The target is a DUF3144 domain-containing protein from Asticcacaulis: MAELTDHRFNELMIEHIELANGHLKEANAGQAGAALMHAAARFNAFVSSTQFVGGRVMLQSKDAHIDHYVNLYRQYLEGHYEEYAQNFAEYGRPNLGIPK

The starting binder is a nanobody (VHH): QVQLVESGGGVVQAGGSLRLSCAASGSGFRLKDMAWYRQAPGNVRRLVAAISASGGTTNYEDSVRGRFTISRDNAENTVSLQMNSLKPEDTAIYYCNVHYIEKGSYDLKSSWGQGTQVTVSS

In silico complex, binder last:
């Protein structure tokens, strides 16, 4: 199976964002973002589990697999965070009702 | 919302050329990466060509590499697909897809054109 192009990968990402935006009808932006992060963690644990023959060996690899996903998320967040900062005046700060 | 207007489709003989164009319009947006897809009868929609927001990176389906060229004009908010040396297997509905940032939310969003028919006769 051929790997996804950047464009097709971005389309998949946009579909997830659209779902999270839909949740803003009933939740604030912070809650919608937390739900998305929780879902990603759940799915990532499932993906990791497919690489082992049993739970004992899976636990032995826990730190390596967790570090992999945390580092990947850090890279994504850094890129997007910098984009918002670099375009701050243009993007503005819409009131999304985010609790702290 | 960004609206897309596709043009340039039609019927052409094998070996011929067509140029598809897709113009984006709307209020308060900035285009990012863009692409052309196609869908032949009974098949899924497949990527044909993609171009990065800057225009510096392009990607092509293997079957069209060397024959098709994707380009963009950021001043006119358009993406185009120059299709040369057309073959009957290029017959499909061609769809423009753009990713964009919408003013107010600054989310990355996606919009699709309605499609334009390309028919290549032998």
């Amino acid at each position: 199976m051929a790997e996804l192009t950047d464009h097709r990968f971005n389309e998949l990402m946009i579909e997830h964002i659209e779902l999270a935006n839909g949740h803003l009808k009933e939740a604030n932006a912070g809650q919608a973002g937390a739900a998305l992060m929780h879902a990603a963690a759940r799915f990532n644990a499932f993906v990791s589990s497919t690489q082992f023959v049993g739970g004992r060996v899976m636990l032995q690899s826990k730190d390596a697999h967790i570090d992999h996903y945390v580092n990947l998320y850090r890279q994504y967040l850094e890129g997007h965070y910098e984009e918002y900062a670099q375009n701050f005046a243009e993007y503005g700060r819409p009131n999304l009702g985010i609790p702290k | 919302q960004v609206q897309l207007v596709e043009s340039g489709g039609g019927v052409v003989q094998a070996g011929g050329s067509l140029r598809l164009s897709c113009a984006a319009s709307g209020s308060g947006f900035r285009l990012k990466d863009m692409a052309w897809y196609r869908q032949a009868p009974g098949n899924v929609r497949r990527l044909v060509a993609a171009i990065s927001a800057s225009g510096g990176t392009t990607n092509y389906e293997d079957s069209v590499r060397g024959r098709f060229t994707i380009s963009r004009d950021n001043a006119e908010n358009t993406v185009s697909l120059q299709m040369n040396s057309l073959k009957p297997e290029d017959t499909a509905i061609y769809y423009c897809n753009v990713h964009y940032i919408e003013k107010g939310s600054y989310d990355l969003k996606s919009s699709w054109g309605q499609g334009t028919q390309v028919t290549v006769s032998s």

The site is mostly helical and includes an acidic stretch near the target's N-terminus and a second patch around its Y91. Target H7 lies against binder A35, Y37, A50 and H99 and hydrogen-bonds with binder D33 and N97. From CDR1, R30 and K32 form salt bridges with target E90 and E83, while CDR3 covers target E11, I14 and Y91.

Every structure and binding effect described here is computed rather than measured. Numbering is sequential along each chain, with no antibody scheme. Each mutant is built on and compared with the template, meaning the best design so far.

The I101K+S110F mutant's predicted affinity is lower than the template's. In the template's CDR3, I101 rests on target Y91, and S110 hydrogen-bonds to target E11 beside I14. The mutant cannot be placed reliably, so its contacts are unknown. Lysine brings charge to a hydrophobic contact and phenylalanine removes a hydroxyl, and either could be costly.

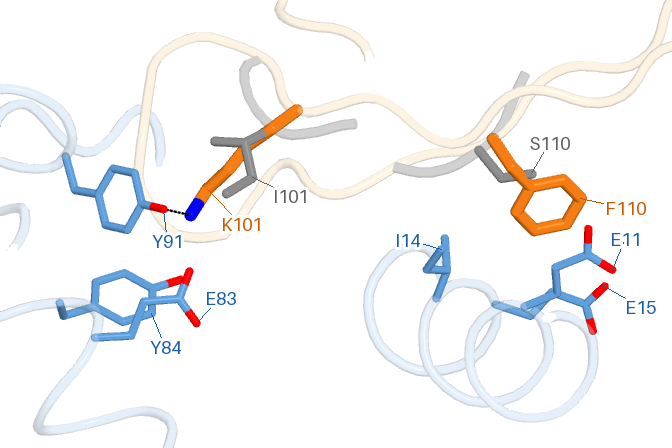
I101K+S110F near target E11, I14 and Y91, with old side chains gray, new ones orange and target residues blue. Here and below, any dashes link polar atoms that lie close in one sampled model; the text follows the consensus of the predictions, so the two can differ.

Carrying K109E, the modelled complex appears less stable than the template's. K109 in CDR3 only grazes target I14, and the mutant has no dependable pose, so contacts do not explain the result. Possibly the charge reversal is unwelcome near an acidic helix.

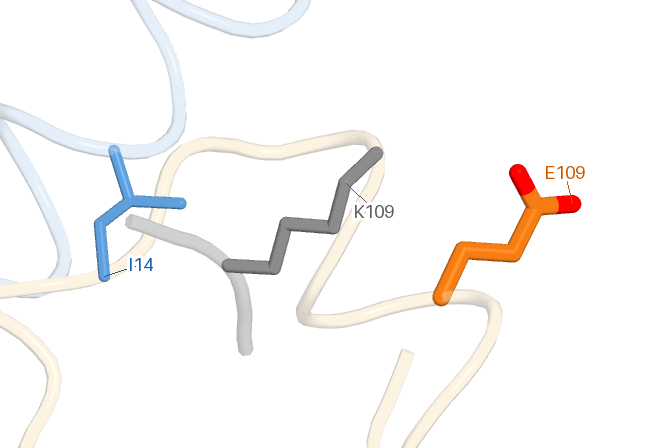
K109E laid onto the template's pose, beside target I14.

With H99F+G104I, the binder is predicted to hold the target more loosely. Binder H99 nestles among target H7, N10, E11 and I14 and hydrogen-bonds to E11, whereas G104 merely brushes target P94. The new arrangement is uncertain. Phenylalanine cannot keep that hydrogen bond, and isoleucine may restrict the CDR3 loop, but their effects cannot be separated.

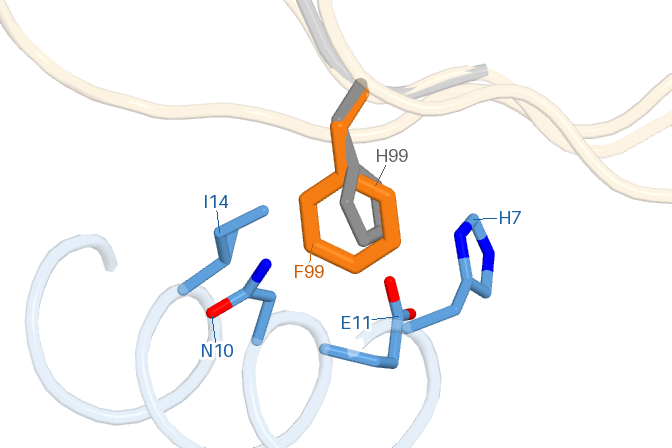
H99F laid onto the template's pose, among target H7, N10, E11 and I14.

Computed affinity falls for M34N+N97H. M34 in CDR1 hardly reaches target H7, while N97 in CDR3 hydrogen-bonds to it. No trustworthy pose emerges. Histidine may crowd the target's ring, and because position 34 usually faces a nanobody's core, a polar residue there could disturb the fold.

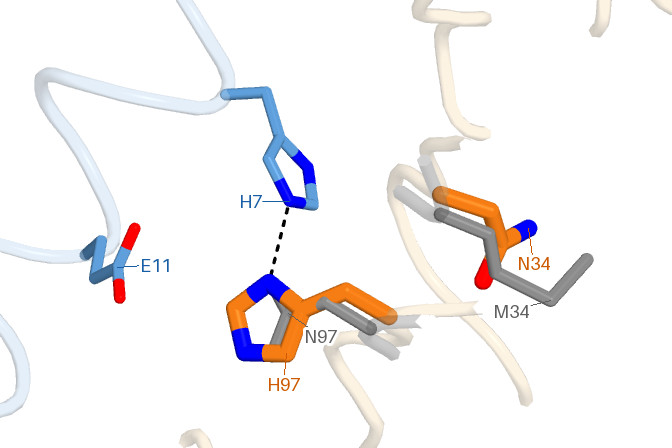
M34N+N97H with target H7 and E11.

With D33N alone, the complex is predicted to be less stable. The template's D33 hydrogen-bonds to target H7, and the mutant's placement is unresolved. Asparagine has nearly the same shape as aspartate, which suggests that the carboxylate's charge or its ability to accept hydrogen bonds matters here.

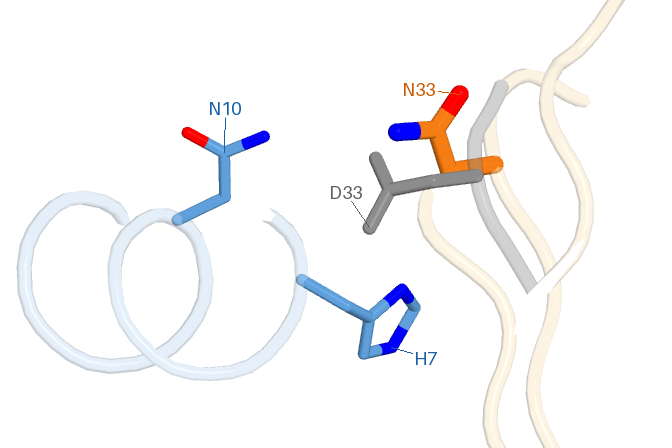
D33N with target H7 and N10.

The H99Q+L108F mutant is expected to bind more loosely. Both original CDR3 residues touch target I14, and H99 also bonds to target E11. Without a reliable mutant structure we can only infer a cause: glutamine remains polar but lacks histidine's flat ring, and phenylalanine may fit poorly in leucine's space.

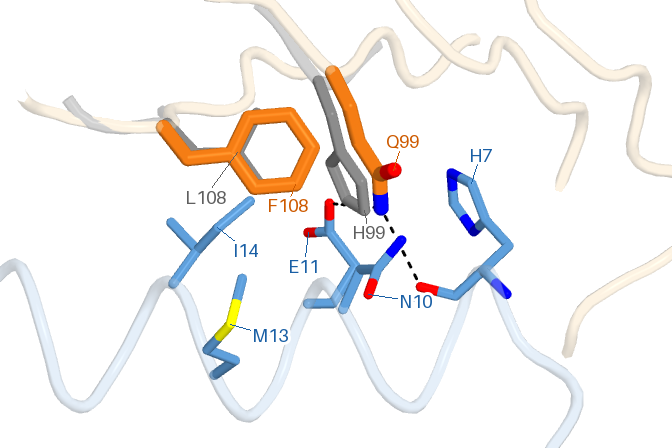
H99Q+L108F with target H7, N10, E11, M13 and I14.

For R30K+G104Y, predicted affinity is below the template's. Binder R30 pairs with target E90 and hydrogen-bonds to Y91, while binder G104 sits at the edge near target P94. The mutant's contacts cannot be assigned. Lysine keeps the charge but loses arginine's broad hydrogen-bonding group, and tyrosine may strain a turn suited to glycine.

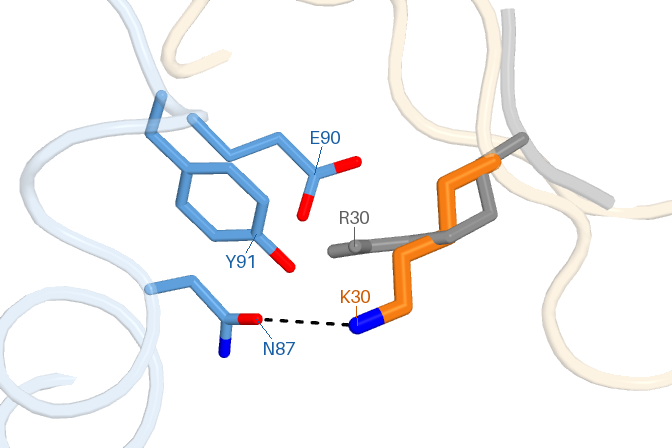
R30K with target N87, E90 and Y91.

Carrying K103R+S110R, the modelled complex appears more stable, and this mutant becomes the template. K103 has no steady partner, but R103 hydrogen-bonds to the backbone of target A89 and E90 and lies against Y91 and G92. R110 replaces serine's hydrogen bond with salt bridges to target E11, E15 and E18, still touching I14. Those glutamates line one helical face, a natural match for a long cationic side chain, though either arginine could supply the gain.

Other contacts shift too. Binder Y37 gains hydrogen bonds to target H7 and R8, and binder L47 moves from target T5 to R8. Binder R30 and D33 lose their bonds to target Y91 and H7, respectively.

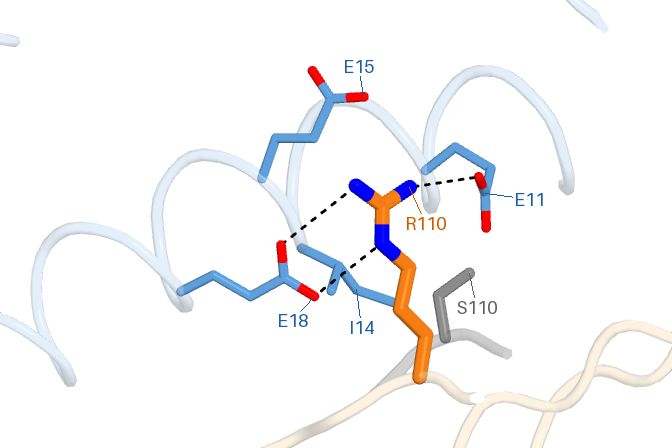
S110R with target E11, I14, E15 and E18.

With Y106P, binding is predicted to loosen. In the current template, Y106 of CDR3 leans on target N21 and L24. Proline instead touches target L96 and makes a backbone hydrogen bond to Y84. These contacts apparently do not repay the lost ring or the stiffer backbone.

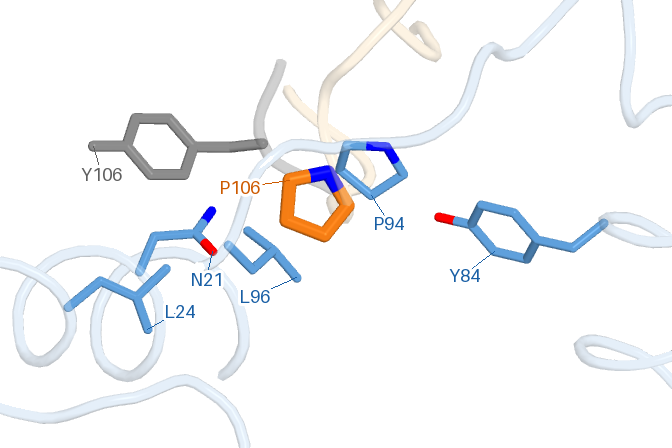
Y106P with target N21, L24, Y84, P94 and L96.

The D33N+N97M mutant's computed affinity is far lower. Binder D33 now hydrogen-bonds to target N10, and binder N97 still bonds to target H7. No credible pose is found for the mutant. D33N was already unfavorable alone on the starting design, and losing the polar amide at 97 plausibly adds to the damage.

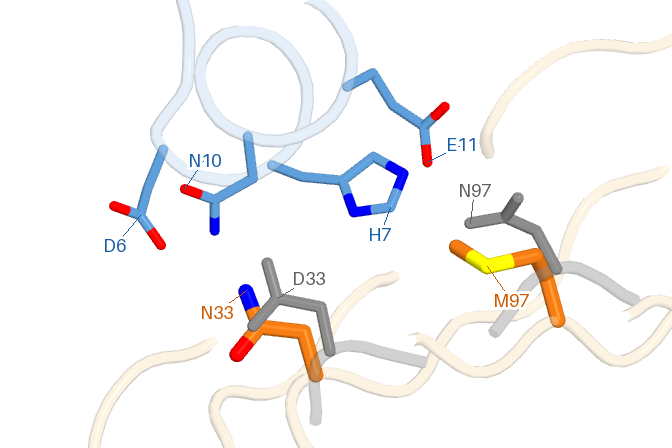
D33N+N97M with target D6, H7, N10 and E11.

Bearing N59G+L108M, the complex is predicted to be more stable, and both mutations enter the template. In CDR2, glycine gives up asparagine's contact with target T5. In CDR3, leucine touches target M13, I14 and I17, whereas methionine keeps only I14. Binder Y37 also loses its bond to target R8. These losses do not explain an improvement, although more flexible residues might let the binder settle more comfortably.

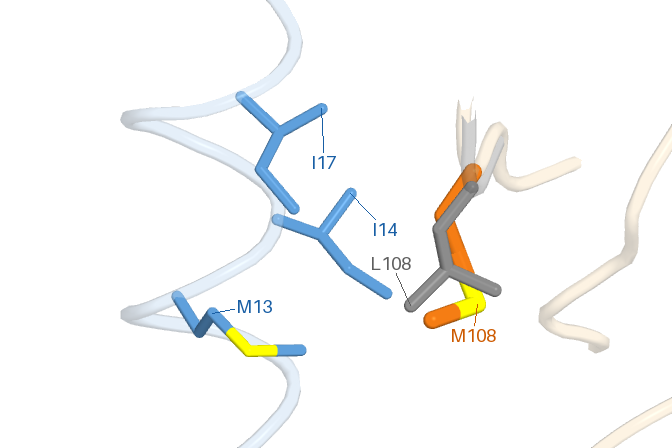
L108M with target M13, I14 and I17.

D107G gives tighter predicted binding and is carried forward. Aspartate lies against target I17 and hydrogen-bonds to Y84, while glycine bonds to Y84 through its backbone. Next door, binder Y106 trades its packing against target N21 for a backbone hydrogen bond and reaches target A29. Glycine may let CDR3 adopt a better shape, and removing a negative charge near an acidic surface may also help.

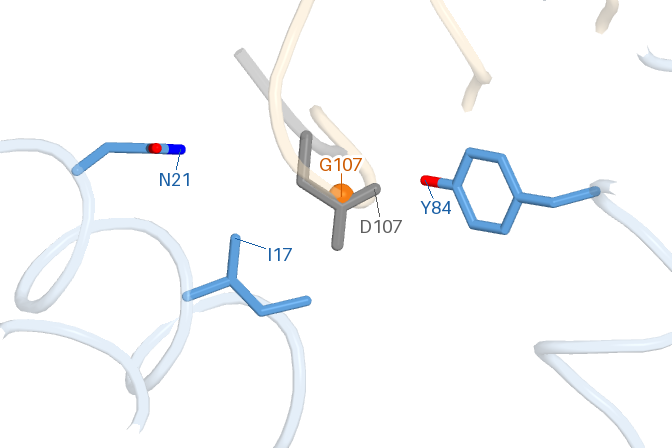
D107G with target I17, N21 and Y84.

Predicted affinity drops sharply for T57E+Y106Q. T57 in CDR2 rests against target E3, so glutamate puts like charges together. Q106 keeps contact with target L24 but loses A29, P94 and the backbone bond to N21, and binder G107 loses its bond to target Y84. Repulsion and a loosened CDR3 could both contribute.

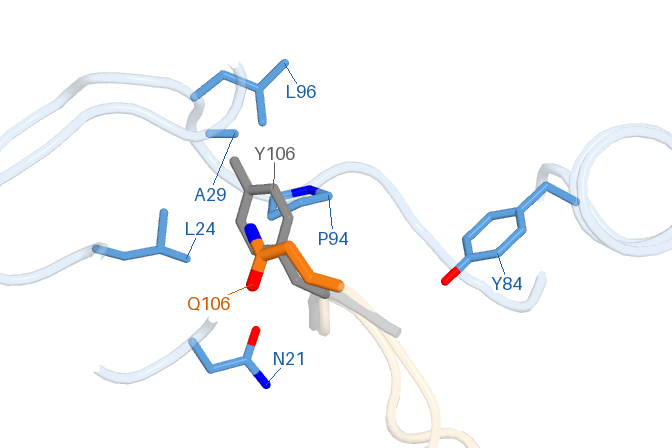
Y106Q with target N21, L24, A29, Y84 and P94.

With G59N+S105D, the modelled complex appears less stable. Restoring N59 recovers the contact with target T5, and binder Y37 again bonds to target R8, but binder L47 and A50 lose target L4 and E3, respectively. Binder D33 no longer sits close to the like charge of target E3. D105 skims target P94, where serine has no steady contact. The result fits a preference for glycine at 59, though the added acid could equally be responsible.

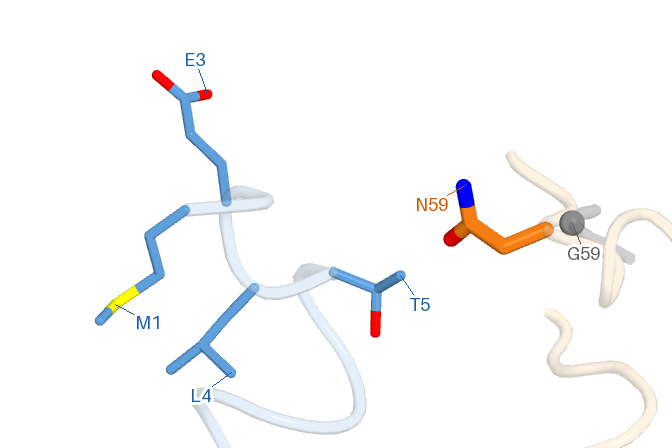
G59N with target M1, E3, L4 and T5.

The Y106A mutant is expected to bind more loosely. Alanine preserves the backbone hydrogen bond to target N21 but cannot reach L24, A29 or P94. This single mutation suggests that covering that hydrophobic patch is worth something beyond the backbone bond.

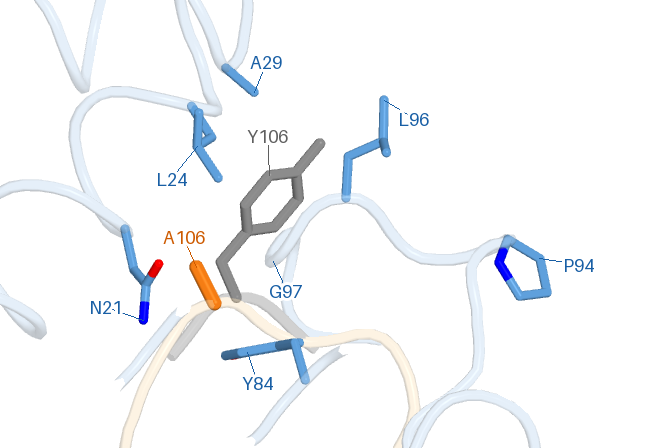
Y106A with target N21, L24, A29 and P94.

The computed affinity of Y106M is lower than the template's. Methionine keeps both the backbone bond to target N21 and the contacts with L24, A29 and P94, so the partners alone do not explain the loss. A rigid aromatic ring may cover the patch better than a flexible chain.

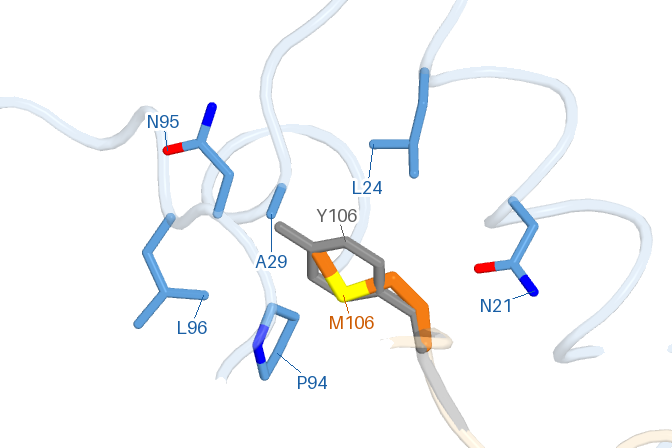
Y106M with target N21, L24, A29 and P94.

Carrying G104D+Y106Q, the complex is predicted to be far less stable. In this template, G104 makes a backbone-to-backbone hydrogen bond with target Y91, and Y106 covers the patch around target L24. The mutant cannot be positioned with confidence. Aspartate may distort the turn or be repelled by the acidic surface. Both mutants containing Y106Q fare very poorly, but neither isolates it.

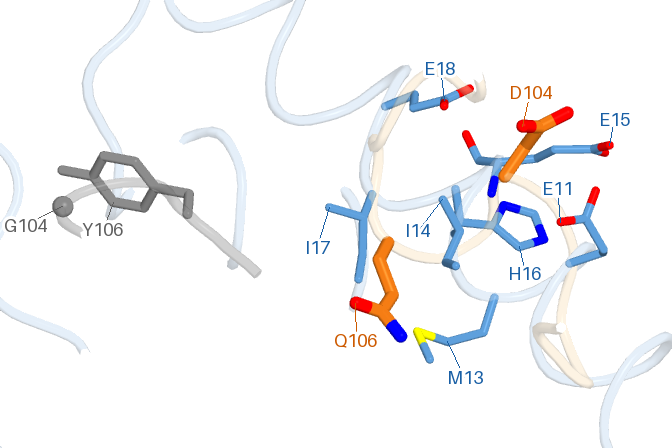
G104D+Y106Q laid onto the template's pose, with target E11, I14, E15, I17 and E18.

The best design carries N59G+K103R+D107G+L108M+S110R. It is predicted to bind far better than the start, with moderate confidence in its modelled interface. Its sequence is: QVQLVESGGGVVQAGGSLRLSCAASGSGFRLKDMAWYRQAPGNVRRLVAAISASGGTTGYEDSVRGRFTISRDNAENTVSLQMNSLKPEDTAIYYCNVHYIERGSYGMKRSWGQGTQVTVSS

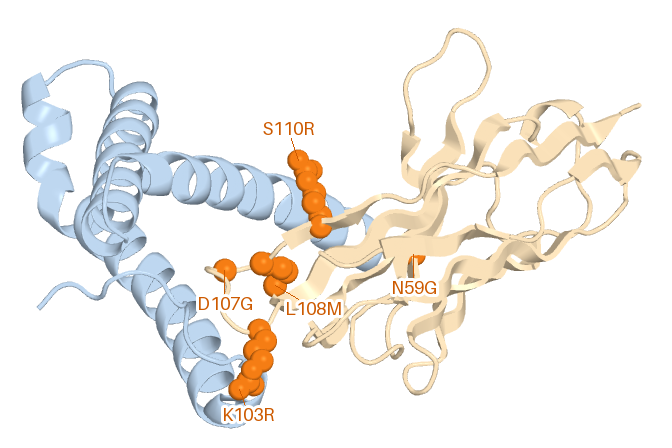
The final complex, with the target pale blue, the binder pale orange and side chains that differ from the start as orange spheres.

The predictions favor a binder that meets this target's acids with positive charge: R110 against target E11, E15 and E18, and R30 and K32 against target E90 and E83. Binder R103, introduced together with R110, engages the backbone beside target Y91. Around target H7, N10 and E11, the predictions favor keeping the binder's polar D33, N97 and H99. Nonpolar surfaces are covered by binder I101 on target Y91, M108 on target I14, and Y106 on target L24, A29 and P94, where tyrosine outperforms every replacement tried.

Glycine is favored at binder position 107 and, on evidence from paired mutations only, at 59 and 104. The changes to avoid are adding acidic side chains near this acidic site, neutralizing the binder's existing D33, and removing the aromatic ring at 106.